The target is a thioredoxin family protein from Ignavibacteria.

Target sequence: MYFNISSHQDYSKFISENKFAVVYFSSDDCNVCKVFRPKLAEFLEKNYPSFKLAYLNTEVLKEIAAQLNVFTIPTILFFIDGKEQIRKARFVNFLELHEELERIFNLV

Starting nanobody, numbered sequentially along the chain: QVQLVESGGGLVRTGGSLRLSCAASGSDVSIKRAKWYRQAPGLQREWIATIYRRGSVAYASSVEGRFTGSRENEETVYLYLNNLEPEDTAVYYCEVIVNDGTESYWGQGTQVTVSS

Predicted structure:
Amino acid sequence: MYFNISSHQDYSKFISENKFAVVYFSSDDCNVCKVFRPKLAEFLEKNYPSFKLAYLNTEVLKEIAAQLNVFTIPTILFFIDGKEQIRKARFVNFLELHEELERIFNLV
Amino acid sequence: QVQLVESGGGLVRTGGSLRLSCAASGSDVSIKRAKWYRQAPGLQREWIATIYRRGSVAYASSVEGRFTGSRENEETVYLYLNNLEPEDTAVYYCEVIVNDGTESYWGQGTQVTVSS
């Protein structure tokens, strides 16, 4: 089940409560985002189930997107202990993402 | 070749505790990451904890606060199951990735049965 971030309070709570957090920035009008969403969820569930995945509509929460310098969608931000570690925008290569995550998890 | 053995399961009363062990064997094997899963009859396999190379542990919300994972050494990890409930009855599996590889190795599982 996915978490929907619909307020600033939702965002702050999600980041602070989850050691391994992923925020998926999208909008209702983004067909590419809709196609990619289940692929990202499957990748995380299979390989990195410790990550909690949340969705954020950039047209609803424009200020949060701006504060995080999210200028395109889809954008995926990976947080560990509340700190952004990986940023992927528009095109995501899952093999490359896997390698980046493996390097990070070798340190924990 | 890497072989993986889970052990430590058994029959325990509600409120009881068990220590599960996941031991990898093979030439120069080192557990990079170990994931604990459980599967009750008729249900899908559920992820419950991940023990990382340097000893950090992540937990599913269903077990956080009751279960504790730890790394004993390069070849062995533990999962301490405390405050067990009948709902915790399942076969417990570990899945490991070893050395610098990406392949997963699974054990045969160890049965945990919690009686009222």

Structures and outcomes are computed rather than measured, with each effect coming from a comparison of predicted interfaces.

## Candidate 1: R33L

We begin in the binder's CDR1 with R33L, which is predicted to impair binding severely. R33 forms a salt bridge with the target's E102. Leucine has no charge to offer that glutamate, and the candidate finds no reliable position on the target, so the lost pairing is a likely cause. The starting design remains our template, the best design so far.

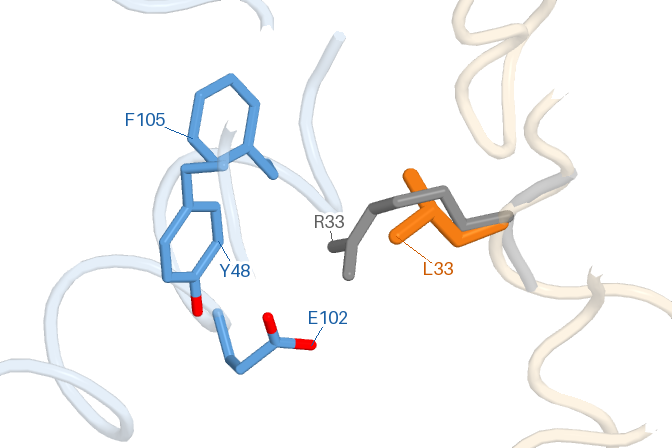
R33L laid onto the template's pose, with the old side chain gray, the new one orange, and target residues Y48, E102 and F105 blue. The close-ups each come from a single predicted structure, whose polar contacts are dashed; only those that persist from model to model count as bonds in the text.

## Candidate 2: R33Y and Y52I

Pair R33Y with Y52I in CDR2, and the modelled interaction gets much weaker. In the template, Y52 lies against the target's F20, F105 and V108 and hydrogen-bonds to its S50. The new side chains can make neither that bond nor the R33 salt bridge, but we cannot divide the blame between them.

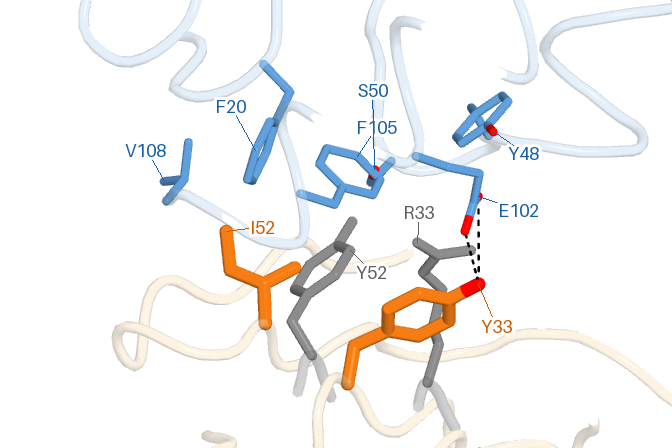
R33Y and Y52I among target residues F20, Y48, S50, E102, F105 and V108.

## Candidate 3: A58H

A58H, in CDR2, is predicted to impair binding. The alanine's methyl group rests on the target's F20, and with histidine there the binder's placement becomes uncertain. A larger, more polar ring may fit poorly against that phenylalanine.

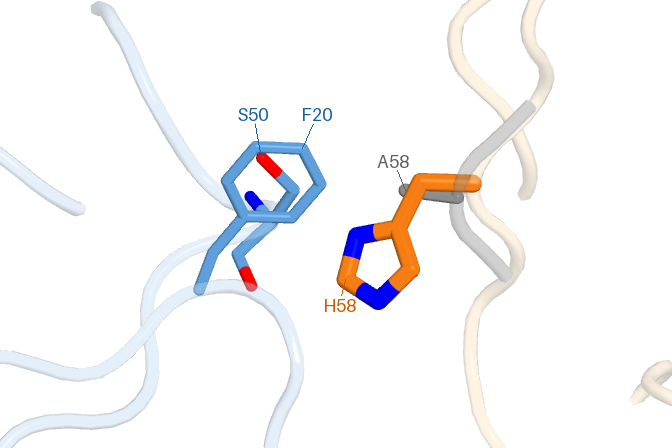
A58H beside target residues F20 and S50.

## Candidate 4: G55F

With G55F, in the same loop, the modelled interaction gets far weaker. The glycine only grazes the target's V108, yet replacing it leaves no dependable complex. Perhaps the ring has no room, or the loop needs a backbone shape that glycine adopts most easily.

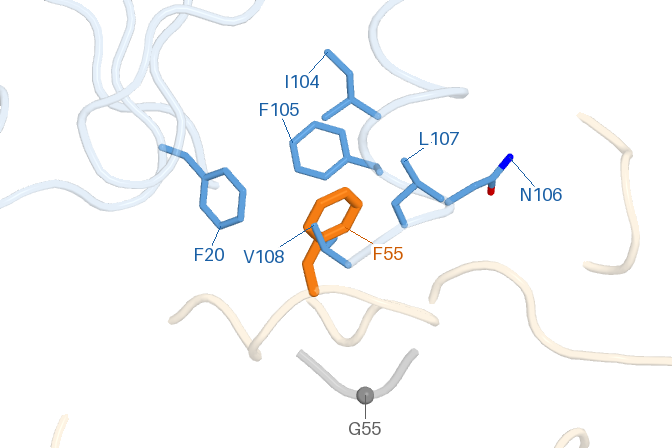
G55F laid onto the template's pose, near target residues F20 and I104 through V108.

## Candidate 5: R53Y

R53Y leaves predicted binding about where it was. This CDR2 arginine brushes the target's N106 and V108, and tyrosine adds only a glancing contact with the target's F105. Neither side chain seems to contribute much, and we keep the template.

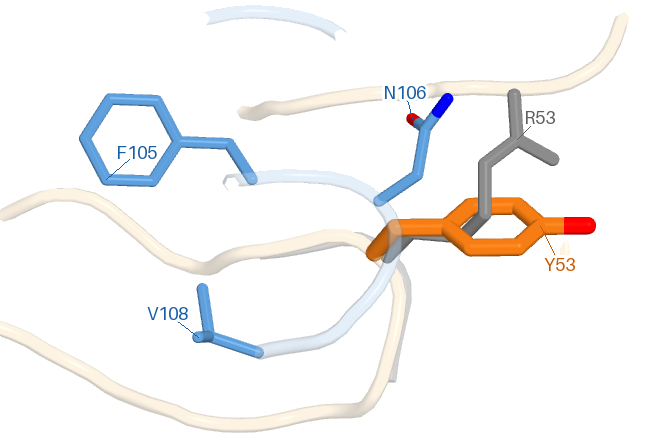
R53Y near target residues F105, N106 and V108.

## Candidate 6: Y52H and R54H

Together, Y52H and R54H are predicted to impair binding greatly. The template's R54 lies along the target's L107 and V108, with a backbone-to-backbone hydrogen bond to V108. Both substitutions therefore alter residues that hold the target's hydrophobic C-terminal end. Without a trustworthy structure for this candidate, we cannot say whether one histidine or the combination is responsible.

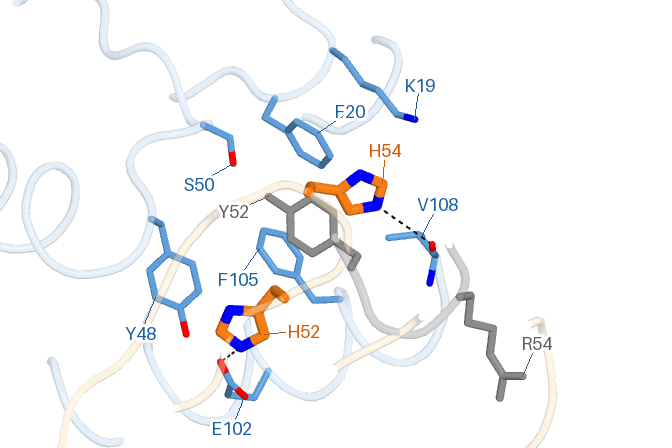
Y52H and R54H with target residues including F20, S50, F105 and V108.

## Candidate 7: S56A and I97T

Combining S56A in CDR2 with I97T in CDR3 makes no appreciable difference to the modelled interaction. Alanine leans on the target's V108 just as serine does, suggesting that the serine hydroxyl is dispensable. Binder position 97 has no lasting target contact in either form. Neither substitution is kept.

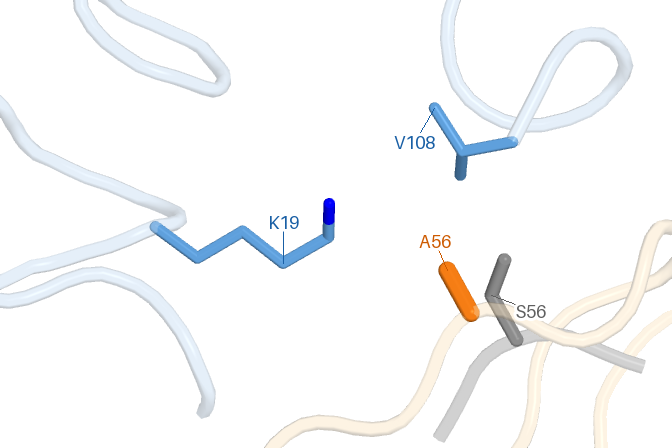
S56A next to target residues K19 and V108.

## Candidate 8: Y52F and S56P

The modelled interaction gets much weaker with Y52F and S56P. Phenylalanine lacks the hydroxyl that bonds to the target's S50, while proline constrains the CDR2 backbone where it meets the target's V108. The binder no longer settles convincingly. A distorted loop is plausible, though this pair does not isolate the proline.

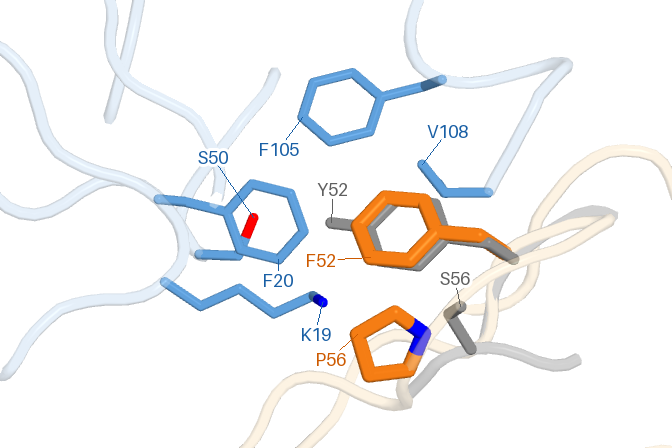
Y52F and S56P laid onto the template's pose, with target residues K19, F20, S50, F105 and V108.

## Candidate 9: V98I

In CDR3, V98I leaves predicted binding essentially unchanged. Neither valine nor isoleucine makes steady contact with the target. Elsewhere, the binder's S56 gains a hydrogen bond to the backbone of the target's V108, without evident benefit, and the template stays.

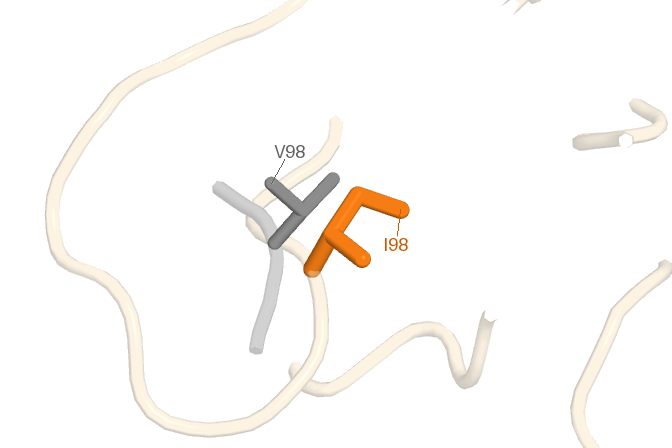
V98I, with no target residue close enough to be drawn.

## Candidate 10: Y52W

Y52W alone is predicted to impair binding sharply. Tyrosine fits among the target's F20, F105 and V108, whereas tryptophan yields no credible bound arrangement. The likely reading is that its double ring is too bulky for this hydrophobic patch.

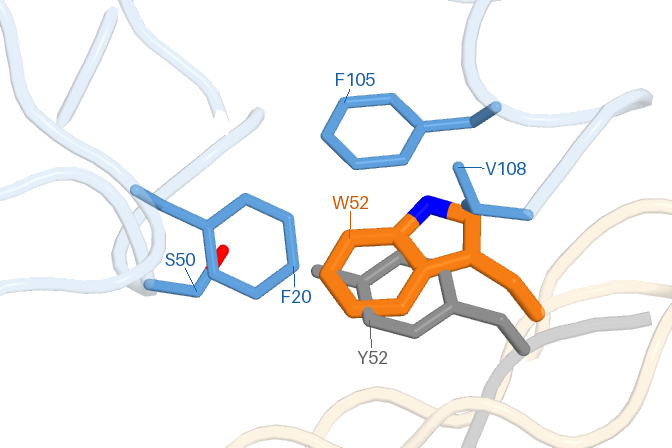
Y52W among target residues F20, S50, F105 and V108.

## Candidate 11: K32R

Back in CDR1, the modelled interaction holds steady with K32R. Arginine preserves the lysine's salt bridge to the target's E102 and also reaches its N106. That extra contact brings no clear gain here, so the template keeps lysine.

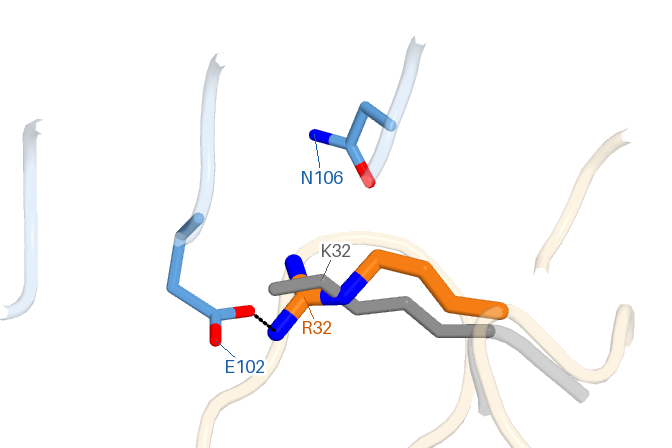
K32R beside target residues E102 and N106.

## Candidate 12: R54L

R54L has little effect on predicted binding. Leucine retains both the packing against the target's L107 and V108 and the backbone hydrogen bond to V108. This suggests that the CDR2 arginine works through its backbone and hydrocarbon stem rather than its charge. The template is unchanged.

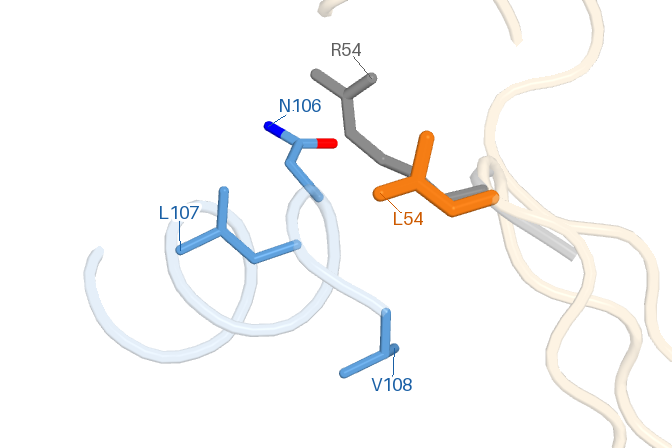
R54L alongside target residues N106, L107 and V108.

## Candidate 13: T102Y

T102Y, in CDR3, is predicted to improve binding. Threonine scarcely reaches the target's H98, while tyrosine lies against both H98 and E102 on the target's helix. The longer, flat side chain appears to span a gap that threonine leaves open. This candidate becomes the template.

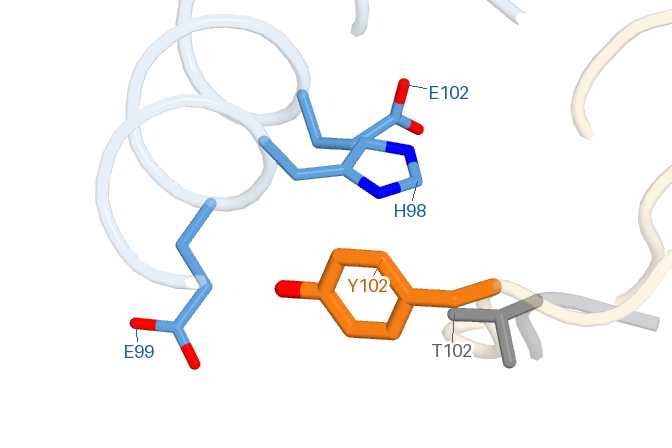
The binder's T102Y facing target residues H98, E99 and E102.

## Candidate 14: R54L and Y102F

With R54L and Y102F, the modelled interaction stays level with the new template. Leucine again preserves the contacts with the target's L107 and V108. Phenylalanine covers the target's H98 and E102 and adds its E99, suggesting that the ring matters more than the hydroxyl. We carry neither substitution forward.

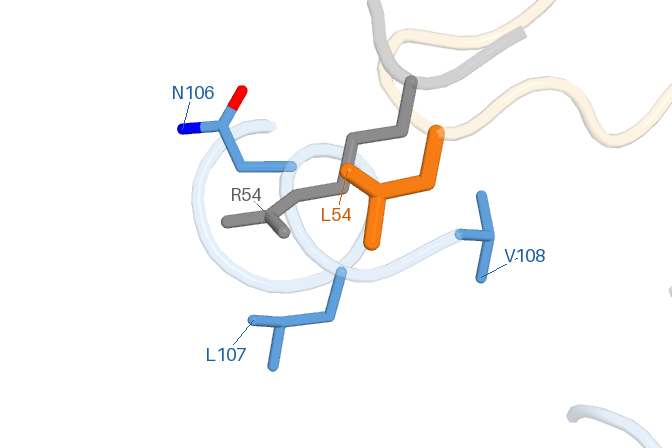
R54L against target residues N106, L107 and V108.

## Candidate 15: Y52H

On its own, Y52H leaves predicted binding much the same. Histidine loses the hydrogen bond to the target's S50, but keeps contact with its F105 and V108 and meets F20. Meanwhile, the binder's R33 gains contact with F105, and its S56 loses contact with V108.

So the S50 bond looks optional. The drop in candidate 6 may reflect R54H or the pairing, although the template has changed since then. We retain tyrosine.

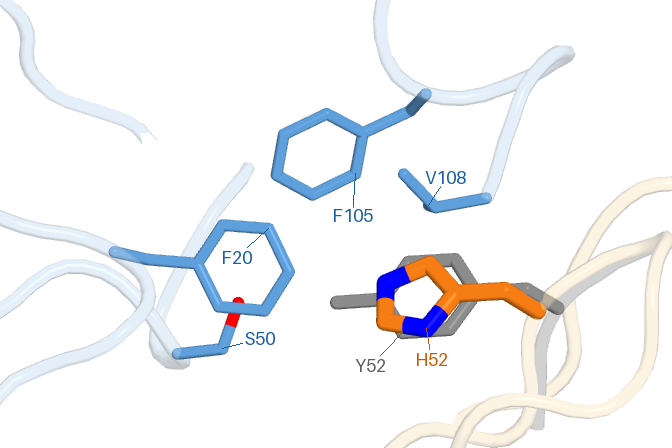
Y52H among target residues F20, S50, F105 and V108.

## Candidate 16: S56T

The modelled interaction gets stronger with S56T. Serine at this CDR2 position rests only on the target's V108, while threonine also reaches its K19 and F20. The added methyl group probably extends the nonpolar contact with little extra bulk. T56 joins Y102 in the template.

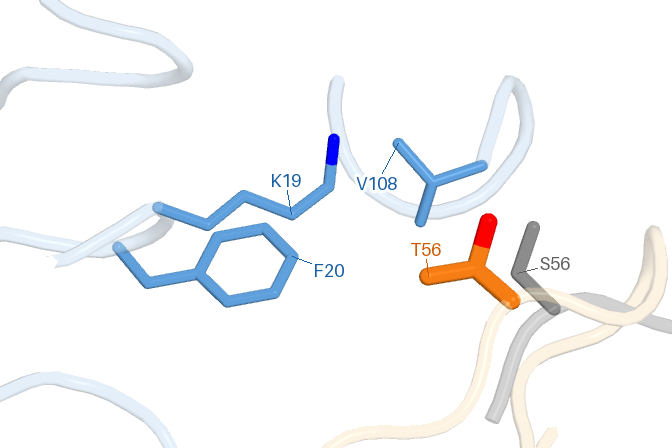
S56T next to target residues K19, F20 and V108.

## Candidate 17: K32R and Y52F

Made together, K32R and Y52F are predicted to improve binding. R32 keeps the salt bridge to the target's E102 and adds a hydrogen bond to its N106. F52 gives up the bond to the target's S50 but stays against F20, F105 and V108. Elsewhere, the binder's R33 gains contact with F105, and its K35 loses a hydrogen bond to the backbone of the target's K46.

K32R alone was neutral on an earlier template and Y52F has not been tried alone, so neither gets sole credit. Both enter the template. That phenylalanine is accepted here also points toward proline as the trouble in candidate 8.

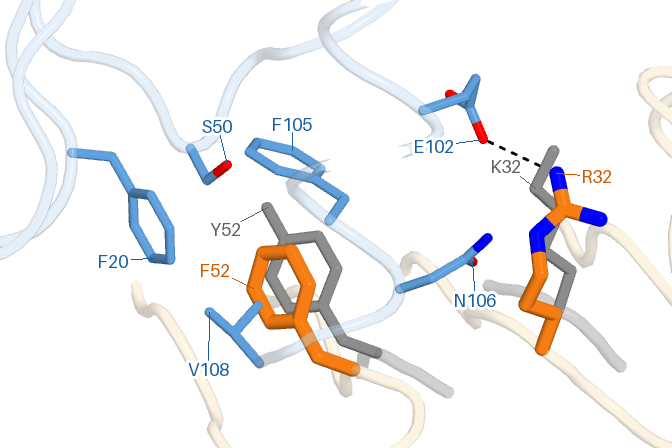
K32R and Y52F with target residues F20, S50, E102, F105, N106 and V108.

## Candidate 18: Y102R

Y102R makes the modelled interaction neither clearly stronger nor weaker. The CDR3 tyrosine's packing against the target's H98 and E102 gives way to a salt bridge with its E99. On this acidic stretch of helix, one kind of contact seems to compensate for the other. The template keeps tyrosine.

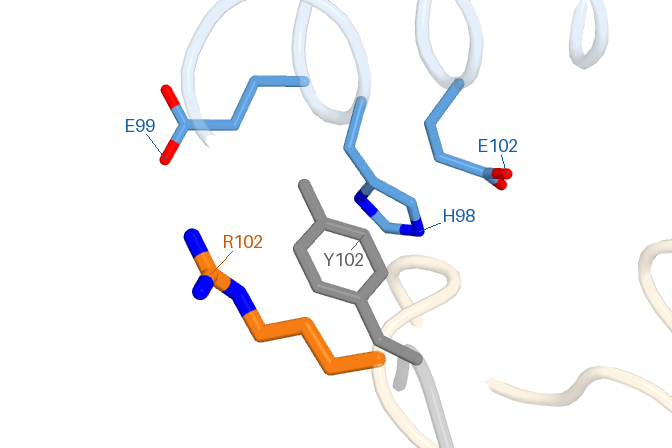
The binder's Y102R facing target residues H98, E99 and E102.

## What the predictions favor

The best design overall is candidate 17, carrying K32R, Y52F, S56T and T102Y. Its modelled interaction is much stronger than the starting design's, though confidence in the predicted interface is moderate.

Final sequence: QVQLVESGGGLVRTGGSLRLSCAASGSDVSIRRAKWYRQAPGLQREWIATIFRRGTVAYASSVEGRFTGSRENEETVYLYLNNLEPEDTAVYYCEVIVNDGYESYWGQGTQVTVSS

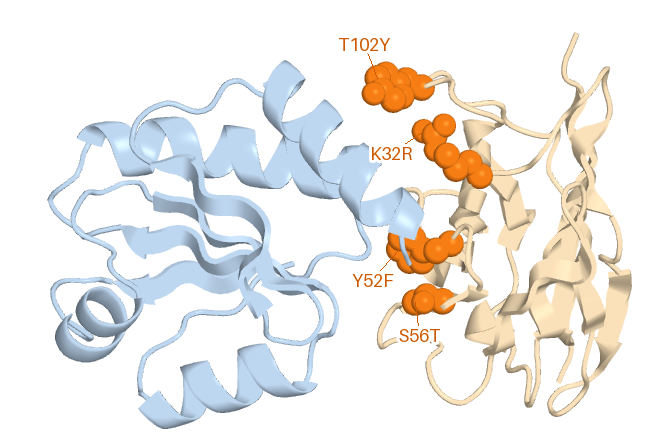
The whole final complex, with the target pale blue, the binder pale orange, and side chains that differ from the start as orange spheres.

So what does this target want? Around its E102, the predictions favor positive charge at binder positions 32 and 33: lysine or arginine at 32, and arginine at 33. Along the same helix, they favor a long reach from binder position 102, either an aromatic ring against the target's H98 and E102 or an arginine paired with its E99.

At the target's hydrophobic patch of F20, F105 and V108, they favor a single aromatic ring at binder position 52, threonine at 56 and a small alanine at 58. Arginine or leucine serves at 54, with its backbone bonded to V108. The binder's framework adds K35 against the target's N47 and P49, and W47 against P49 and S50, though neither binder residue was varied.

The predictions argue against removing the charge at binder position 33, and against bulky replacements in CDR2: tryptophan at 52, phenylalanine at 55 and histidine at 58. Isoleucine at 52, histidine at 54 and proline at 56 also call for caution, although each was seen only alongside another substitution.